Sequential Changes in an Antibody Fv against a WhiB Family Transcriptional Regulator

The target is a WhiB family transcriptional regulator from Streptomyces, possibly one domain of it: MSETRGIATAQMPNWRTLAACADVVDPDVMFPKPSDAAGTARAKAVCSHCPVRDLCLADALADEGGKTKDRRHGVLGGLTPAQRYGLYNRLRMRQKKQAAA

The starting design is an antibody Fv, with VH and VL each numbered sequentially: VH: EVQLQQSGAELVRPGASVKLSCKASGYTRGLPFTHWVKQTPVHGLEWIGAINTKRGSTVYNQKFKGKATLTADISSTTAYMELRSLTSEDSAVYFCISPPLETIMDYWGQGTTLTVSS VL: DIVMTQSPSSLAVSAGEKVTLSCKSSQSDLIWELDPKPLAWYQQKPGLSPTLLIYWASKRASGVPDRFTGSGSGTDFTLTITSVQAEDLAVYYCKQSFSGVTFGGGTKLEIK

Folding the sequences together gives this model.
């Protein structure tokens, strides 16, 4: 059982202090409604400047686990809840294929 | 209008240190991140690192750890990069980049030419 | 560590010609399955700072003429200029910004 979360945290334990979204004036910017294409683009633009985007996405996926998309919230790592759920499913399918080989 | 004004050209001797500055204006919510990039004819553009200017937190390209130190002064909206133990390999144009939050556009400073010569 | 490889390193074309610039990533599958893709193109004219040309692999930045088109799939990305103009003389860089920041080596475009 790997301590992947602990390894990433040990390498850069305060990465959240570099997160671009921590500095937006209105934190609701990162929680656009699914129907709000302009709001979604604005949130993704924040993440596009973030120097720790990869760590943010990895942390979000690990924290969310197998939650369905309605139990995921906000734009994290440049992805919407639906996009993170889709990525989670693709990762699971790859793990299943590797195990069956 | 968002502008990044970088400090002027530097001519320095090997072994010295230099501190380059990048002053921001036109940001309605203060200075956001500042990234630093090195440009040489041989290597093109190389990312040095970034600083969250409000919190002072930094991330570095491993190649530049120990060479570059990023700091910022939020009260003057100025980011700094110190380069230590200079060699001719540090001769380059250095850019700061500080994108406004919530938009995709980024803004580059005009560049600072550093020449390290004996 | 992600490496971005651009080709060709330089080229010269006549005004009005179509050019295609290549940018390839060393990194594997999952980063490039992201939507939008964390790839940008920059234009640097002689003596000037780089300016954003294309973001999210295919979106033009504000003020960029529609003759500039970004596209790509997998690890392979292209910038196409459909009718090169004299003012397009520049070095073009691709950039990934998902895991740190990495630029390609650049492609110098000259107009003969």
């Amino acid at each position: 059982m790997s301590e992947t979360r602990g390894i990433a945290t040990a390498q850069m334990p305060n990465w959240r202090t570099l997160a671009a979204c921590a500095d937006v004036v209105d934190p609701d910017v990162m929680f656009p409604k699914p129907s709000d294409a302009a709001g979604t683009a604005r949130a993704k633009a924040v993440c596009s400047h973030c120097p720790v985007r990869d760590l943010c996405l990895a942390d979000a996926l690990a924290d969310e686990g197998g939650k369905t998309k309605d139990r995921r919230h906000g734009v994290l790592g440049g992805l919407t809840p639906a996009q993170r759920y889709g990525l989670y499913n693709r990762l699971r399918m790859r793990q299943k294929k590797q195990a069956a080989a | 209008e968002v502008q990044l004004q970088q400090s002027g050209a530097e001519l320095v001797r090997p072994g010295a240190s230099v501190k380059l500055s990048c002053k921001a204006s036109g940001y309605t919510r203060g200075l956001p991140f500042t990234h630093w990039v090195k440009q040489t004819p041989v290597h093109g553009l190389e990312w040095i690192g970034a600083i969250n200017t409000k919190r002072g937190s930094t991330v570095y390209n491993q190649k530049f750890k120990g060479k570059a130190t990023l700091t910022a002064d939020i009260s003057s909206t100025t980011a700094y990069m110190e380069l230590r133990s200079l060699t001719s390999e540090d001769s380059a144009v250095y850019f700061c980049i500080s994108p406004p939050l919530e938009t995709i556009m980024d803004y580059w400073g005009q560049g600072t030419t550093l020449t390290v010569s004996s | 560590d992600i490496v971005m490889t651009q080709s060709p390193s330089s080229l010269a074309v006549s005004a009005g010609e179509k050019v295609t610039l290549s940018c390839k990533s060393s990194q594997s599958d999952l980063i490039w399955e992201l939507d939008p893709k964390p790839l940008a193109w920059y234009q640097q004219k002689p003596g000037l700072s780089p300016t954003l040309l294309i973001y999210w692999a295919s979106k033009r930045a504000s003020g960029v003429p529609d003759r500039f088109t970004g596209s790509g799939s997998g690890t392979d990305f292209t910038l196409t200029i459909t009718s090169v103009q004299a003012e397009d003389l520049a070095v073009y860089y691709c950039k990934q910004s998902f895991s740190g920041v990495t630029f390609g080596g650049g492609t110098k475009l000259e107009i003969k």

All structures and binding outcomes below are computed, not measured.

1. Step 1 makes two VH changes, S57T and E102Y. Ser57 (CDR-H2) hydrogen-bonds to the target's Thr17 and touches Thr17 and Leu18, while Glu102 (CDR-H3) lies against the target's Val29, Arg42 and Val46. Predicted affinity is about the same, and the starting design stays the best design so far. Thr57 keeps only Leu18. Tyr102 keeps its three neighbors, adds Val24, and its side chain hydrogen-bonds to the backbone of Val25. These losses and gains may offset each other.

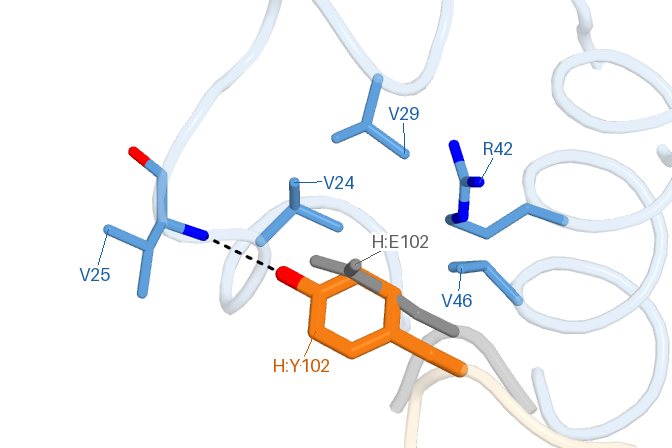
E102Y in VH, with the old side chain in gray, the new one in orange and the target's Val24, Val25, Val29, Arg42 and Val46 in blue. Each close-up shows one of several predicted models, with close polar atoms joined by dashes; the text goes by what most predictions agree on, which may be fewer bonds.

2. Step 2 changes three CDR-L1 residues in VL: L30N, L34F and D35E. Leu30 touches the target's Leu87 and Leu91, Leu34 touches Leu79, and the backbone of Asp35 hydrogen-bonds to Lys44 and Gln83. The variant ranks lower and is set aside. Asn30 trades its leucine contacts for a hydrogen bond to Arg94, Phe34 reaches Leu87 as well as Leu79, and Glu35 keeps both backbone bonds. Putting a polar side chain beside leucines may be part of the cost, but the three changes are not separated.

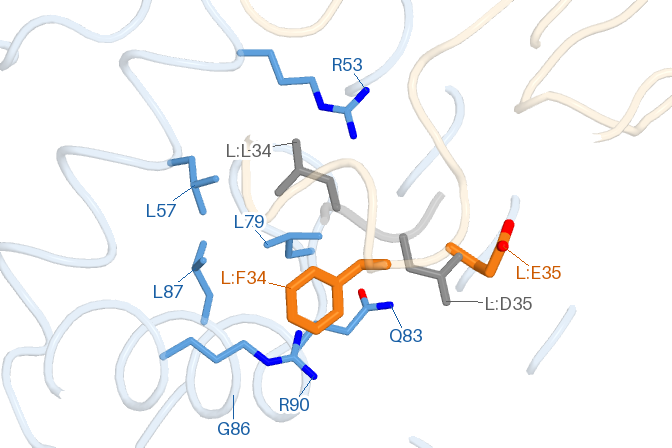
L34F and D35E in VL, with the target's Arg53, Leu57, Leu79, Gln83, Gly86, Leu87 and Arg90.

3. Step 3 combines A50L and L101T in VH. Ala50 (CDR-H2) only grazes the target's Pro51, and Leu101 (CDR-H3) rests against Asp23 and Val24. This variant is predicted to bind much worse, so it is not kept. Leu50 gains fuller contact with Pro51, yet Thr101 has only marginal contacts, and VH Val59 loses Met12 and Pro51. Thr is smaller and more polar than Leu, which probably leaves nonpolar target surface less well covered.

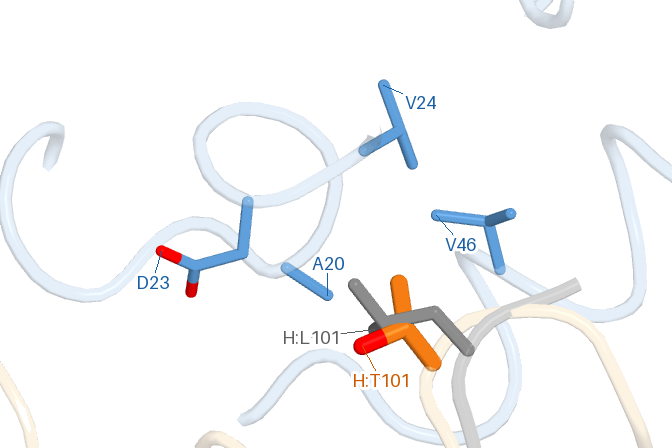
L101T in VH, with the target's Ala20, Asp23, Val24 and Val46.

4. Step 4 changes two CDR-L3 residues in VL, S97N and G100Q. Ser97 has slight contact with the target's Ser48 and Arg53, and Gly100 has no lasting contact. Predicted binding is stronger, and both changes are carried forward. The Asn97 side chain now hydrogen-bonds to the backbone of Ser48, while Gln100 makes only marginal contact with Pro51. The longer, polar Asn side chain plausibly helps, although the pair was tested together.

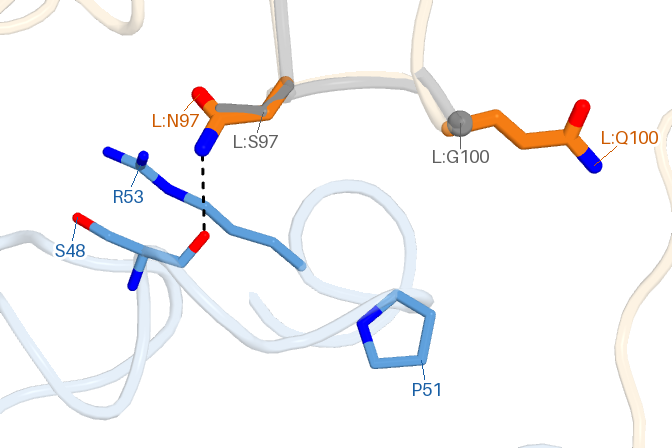
S97N and G100Q in VL, with the target's Ser48, Pro51 and Arg53.

5. Step 5 makes three VL changes: D35E, F98V and Q100E. The backbone of Asp35 hydrogen-bonds to the target's Lys44 and Gln83. Phe98 (CDR-L3) covers Arg53, Asp54 and Leu57 and shares a backbone-to-backbone hydrogen bond with Asp54, and Gln100 grazes Pro51. Predicted affinity is far lower, and none of the three is retained. Glu35 keeps only the bond to Gln83, Val98 is left with a slight touch on Asp54, and Glu100 still just grazes Pro51. The loss of the large aromatic ring at 98 is a likely contributor, but the step cannot isolate it.

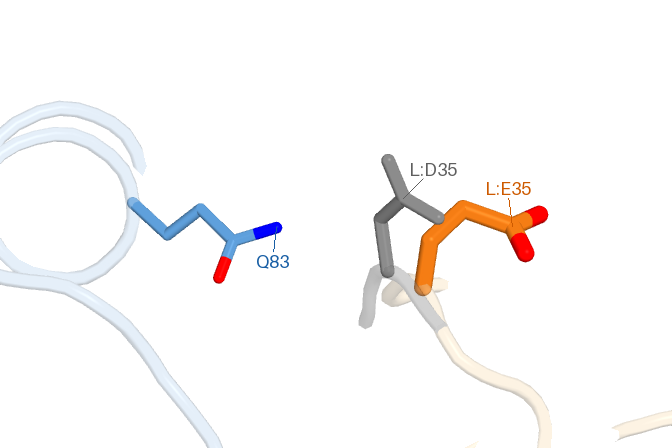
D35E in VL, with the target's Gln83.

6. Step 6 pairs N52D in VH with F98W in VL. Asn52 (CDR-H2) hydrogen-bonds to the target's Asp23, and Phe98 covers Arg53, Asp54 and Leu57. The variant ranks level with the best design so far, which remains the one from step 4. Asp52 places a negative charge near Asp23, while Trp98 keeps all three side-chain neighbors but not the backbone bond. VH Arg55 and Ser57 gain side-chain hydrogen bonds to the target's backbone, which may offset the like charges.

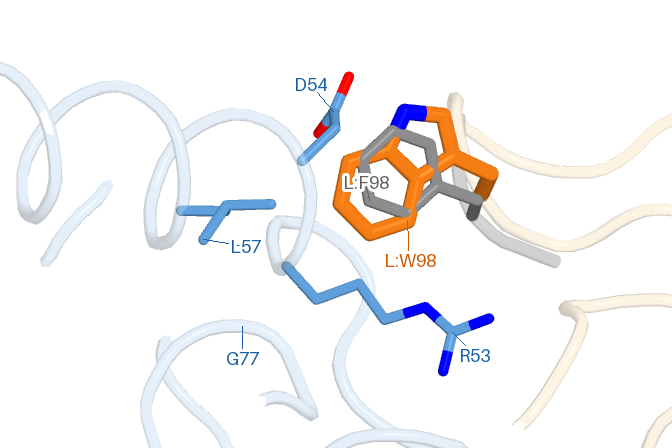
F98W in VL, with the target's Arg53, Asp54, Leu57 and Gly77.

7. Step 7 makes R55K and I104N in VH. Arg55 (CDR-H2) touches the target's Thr17 and forms a salt bridge with Asp23, and Ile104 (CDR-H3) sits against Ala45. Predicted binding is essentially unchanged, and neither change is adopted. Lys55 keeps Thr17 but loses the salt bridge. Asn104 keeps Ala45 and adds a hydrogen bond to Ser48, a gain that may balance the lost charge pair.

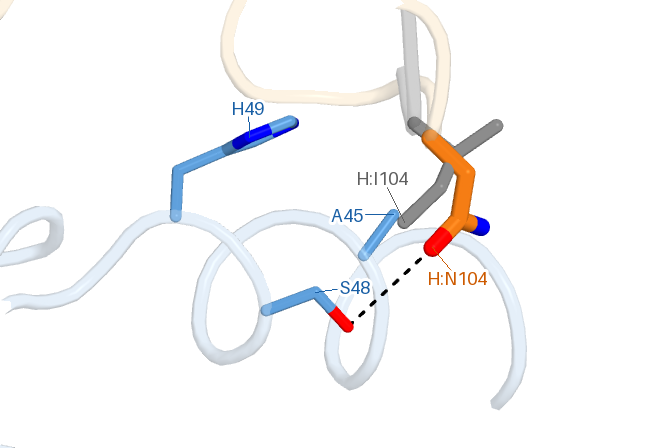
I104N in VH, with the target's Ala45, Ser48 and His49.

8. Step 8 makes S57R and L101S in VH. Ser57 hydrogen-bonds to the target's Thr17 and touches Leu18. Leu101 now covers Ala20, Asp23 and Val24 and shares a backbone-to-backbone hydrogen bond with Val46. Predicted affinity decreases, and the step 4 design stands. Arg57 still reaches Thr17 and Leu18 but without the hydrogen bond, and Ser101 has no lasting contact. As with Thr101 in step 3, a small polar side chain probably covers too little nonpolar surface.

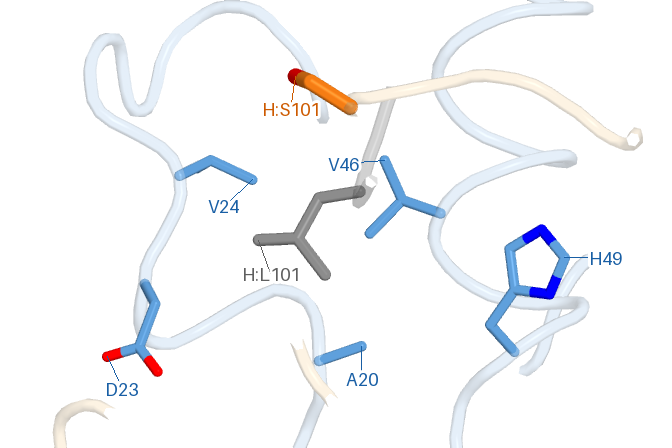
L101S in VH, with the target's Ala20, Asp23, Val24, Val46 and His49.

9. Step 9 joins P32L in VH to L34Y in VL. Pro32 (CDR-H1) skims the target's Asp23, and Leu34 rests on Leu79. The variant is predicted to bind worse and is dropped. Leu32 touches Asp23 more fully. Tyr34 gives up Leu79 for Gln83 and Leu87, and its side chain hydrogen-bonds to the backbone of Gly86 and Leu87. With so many gains, the contacts do not explain the lower rank.

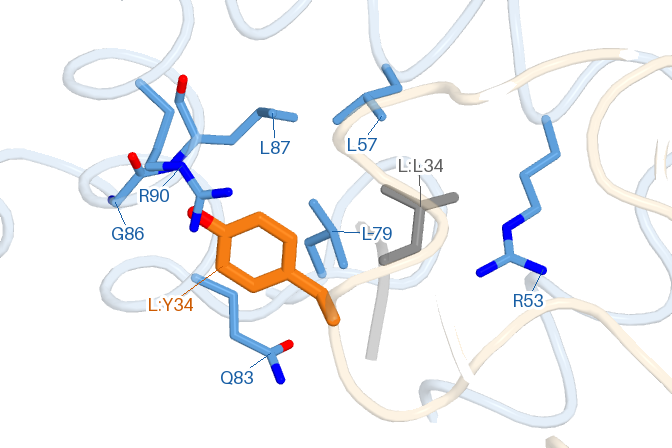
L34Y in VL, with the target's Arg53, Leu57, Leu79, Gln83, Gly86, Leu87 and Arg90.

10. Step 10 returns to N52D in VH, now with P36S in VL. Asn52 hydrogen-bonds to the target's Asp23, and Pro36 (CDR-L1) lies against Lys44. Predicted binding is much weaker, so both are discarded. Asp52 again sits near the like-charged Asp23, and Ser36 keeps Lys44 while adding a hydrogen bond to it. Charge repulsion may contribute, but N52D came without a net loss in step 6, so the contacts leave the size of this drop unexplained.

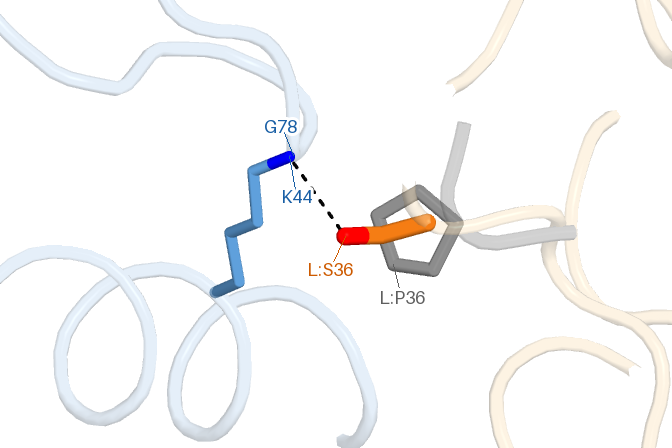
P36S in VL, with the target's Lys44 and Gly78.

11. Step 11 combines F33Y in VH with E33D and P36D in VL. VH Phe33 (CDR-H1) covers the target's Leu18, Ala20 and Pro51. VL Glu33 forms salt bridges with Arg90 and Arg94, and VL Pro36 touches Lys44. The variant ranks higher, and all three changes join the best design so far. VH Tyr33 keeps its neighbors, its side chain hydrogen-bonds to the backbone of Leu18, and its own backbone bonds to Asp23. VL Asp33 loses its lasting contacts, whereas Asp36 forms a salt bridge with Lys44 and a hydrogen bond to Gln83. The new opposite-charge pair at Lys44 is a plausible source of the gain, as is the added tyrosine hydroxyl.

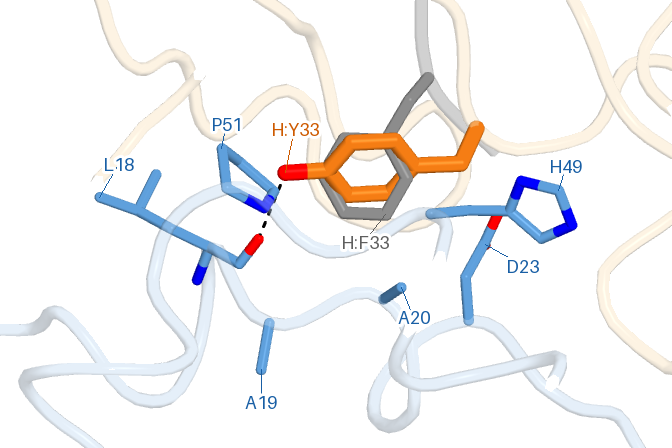
F33Y in VH, with the target's Leu18, Ala19, Ala20, Asp23, His49 and Pro51.

12. Step 12 makes D29E and P38Y in VL, both in CDR-L1. Asp29 has no lasting target contact, and Pro38 only brushes Arg53. Predicted affinity is lower, and the step 11 design is kept. Glu29 remains without contact, while Tyr38 rests on Arg53. In VH, the backbone bond from Tyr33 to Asp23 and the side-chain bond from His35 to the backbone of His49 both disappear. Those losses may outweigh the new contact.

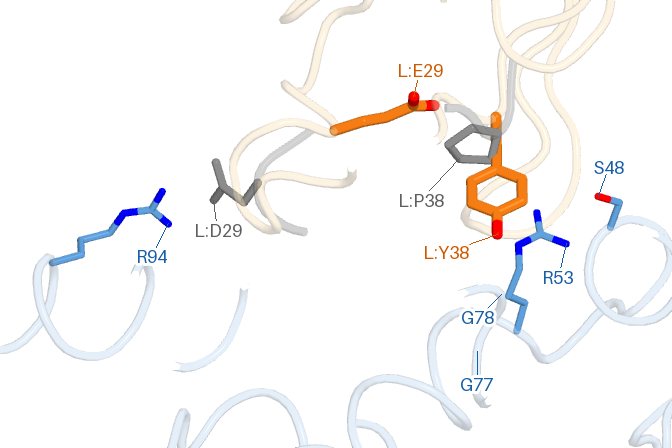
P38Y and D29E in VL, with the target's Ser48, Arg53, Gly77, Gly78 and Arg94.

13. Step 13 sets T103V in VH beside L30N in VL. The backbone of Thr103 (CDR-H3) hydrogen-bonds to the target's His49, and Leu30 touches Leu87 and Leu91. The result ranks lower, and neither change is kept. Val103 retains the backbone bond, and Asn30 again exchanges the two leucines for a hydrogen bond to Arg94. As in step 2, polar Asn may suit this nonpolar patch poorly, though it has never been tested alone.

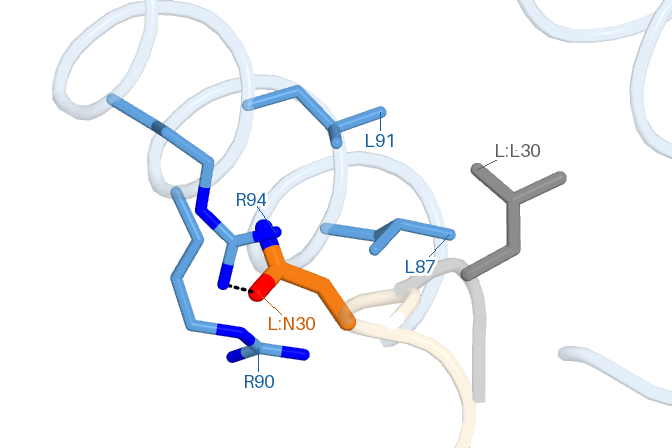
L30N in VL, with the old binder laid onto the new pose and the target's Leu87, Arg90, Leu91 and Arg94.

14. Step 14 makes H35M and S57I in VH and Q100Y in VL. The side chain of His35 (CDR-H1) hydrogen-bonds to the backbone of the target's His49 and touches Pro51. Ser57 hydrogen-bonds to Thr17, and Gln100 shares a backbone-to-backbone bond with Pro51. Predicted binding is weaker, and the step 11 design remains in place. Met35 merely grazes His49, and Ile57 touches Thr17 and Leu18 without a hydrogen bond. Tyr100 keeps its backbone bond and adds Met12. Met and Ile side chains cannot replace the lost hydrogen bonds, a likely part of the cost.

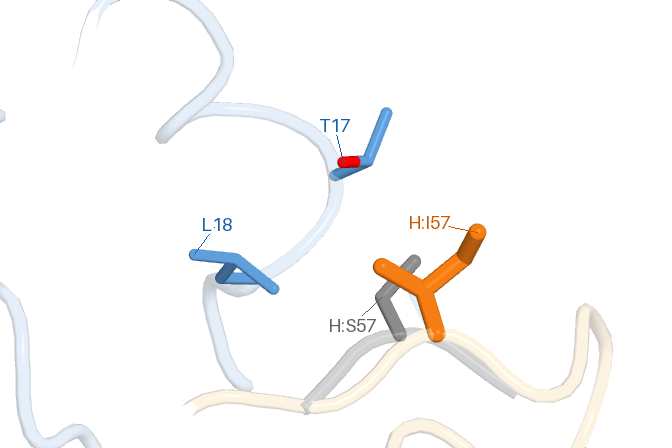
S57I in VH, with the target's Thr17 and Leu18.

15. Step 15 combines S57M and T58L in VH with L34Q in VL. Ser57 hydrogen-bonds to the target's Thr17, Thr58 (CDR-H2) makes slight contact with Leu18, and Leu34 rests on Leu79. This variant is predicted to bind worse and goes no further. Met57 touches only Leu18, Leu58 is no better placed than Thr58, and Gln34 still reaches Leu79. VH His35 also loses its contacts with His49 and Pro51. Nonpolar Met cannot restore the hydrogen bond to Thr17, which may matter here.

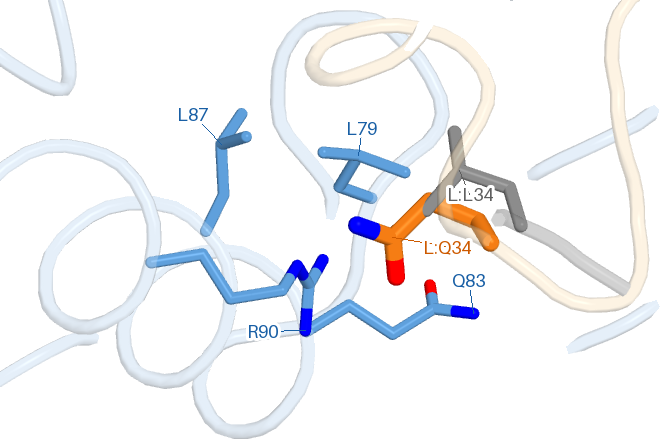
L34Q in VL, with the target's Leu79, Gln83, Leu87 and Arg90.

16. Step 16 pairs G56Q in VH with a second trial of P38Y in VL. Gly56 (CDR-H2) has no lasting target contact, and Pro38 just brushes Arg53. Predicted affinity increases, and both changes are carried forward. Gln56 still makes no lasting contact. Tyr38 now spreads over Lys44, Cys47, Ser48, Arg53 and Gly78, and its side chain hydrogen-bonds to the backbone of Gly78. VL Asp33 also gains a salt bridge with Arg90. The large aromatic side chain likely helps in this pose, unlike the narrower contact seen beside D29E in step 12.

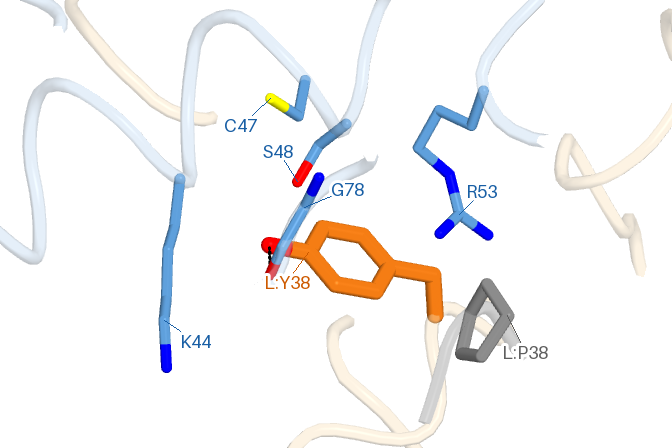
P38Y in VL, with the target's Lys44, Cys47, Ser48, Arg53 and Gly78.

17. Step 17 makes N97S and Q100G in VL, reversing the step 4 changes. The Asn97 side chain hydrogen-bonds to the backbone of the target's Cys47, Ser48 and Cys50, and its own backbone bonds to Arg53. Gln100 shares a backbone-to-backbone bond with Pro51. The variant ranks far lower, so Asn97 and Gln100 stay. Ser97 keeps only the backbone bond to Arg53, and Gly100 just grazes Asp54. The shorter Ser side chain probably cannot replace the bonds made by Asn.

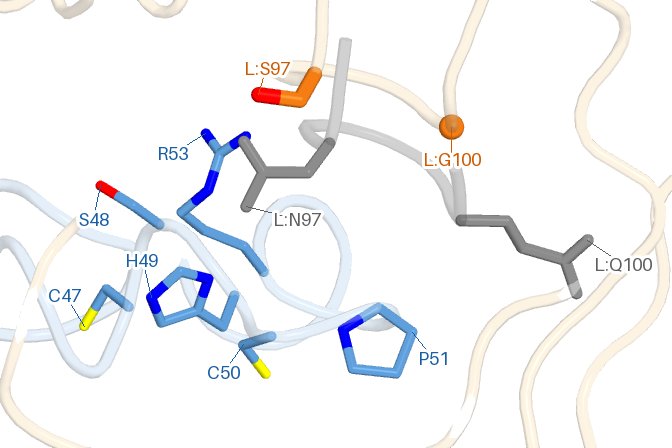
N97S and Q100G in VL, with the target's Cys47, Ser48, His49, Cys50, Pro51 and Arg53.

The best design overall is the one from step 16, predicted to bind far better than the start. It carries F33Y and G56Q in VH and E33D, P36D, P38Y, S97N and G100Q in VL: VH: EVQLQQSGAELVRPGASVKLSCKASGYTRGLPYTHWVKQTPVHGLEWIGAINTKRQSTVYNQKFKGKATLTADISSTTAYMELRSLTSEDSAVYFCISPPLETIMDYWGQGTTLTVSS VL: DIVMTQSPSSLAVSAGEKVTLSCKSSQSDLIWDLDDKYLAWYQQKPGLSPTLLIYWASKRASGVPDRFTGSGSGTDFTLTITSVQAEDLAVYYCKQNFSQVTFGGGTKLEIK

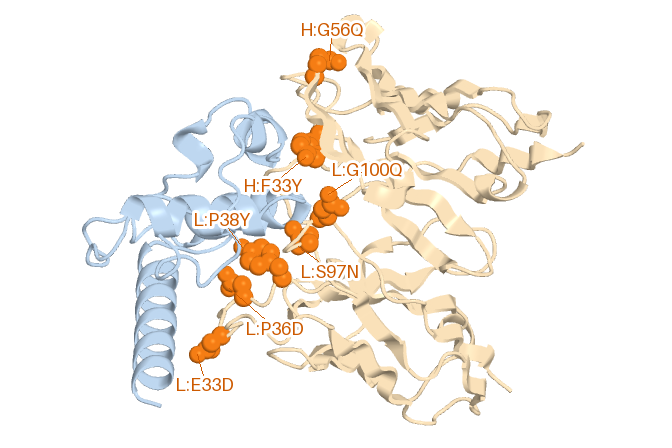
The whole final complex, with the target in pale blue, the binder in pale orange and the side chains that differ from the start as orange spheres.

What this target wants from a binder

In VH, the predictions favor Tyr at 33, which covers the target's Leu18, Ala20 and Pro51 while adding hydrogen bonds. They favor Leu at 101, since both smaller polar replacements rank lower. Ser57 and His35 appear useful for their hydrogen bonds to Thr17 and the His49 backbone. Thr at 57 ranks level, while Arg, Ile and Met all appear in weaker variants.

In VL, the predictions favor Asn97 together with Gln100, a pair supported both when added and when removed. A large aromatic residue suits 98, where Phe and Trp hold up and Val does not. Asp36 suits the positive charge of Lys44, and Tyr38 can cover the nearby surface, although its benefit depends on its partner change. Leu is the safer choice at 30 and 34.

The predictions advise against shrinking the side chains at VH 101 or VL 97 and 98. They also urge caution with a negative charge at VH 52, near the target's Asp23, which ranks level once and far lower once. Most changes were tested in combination, so these single-position lessons remain tentative.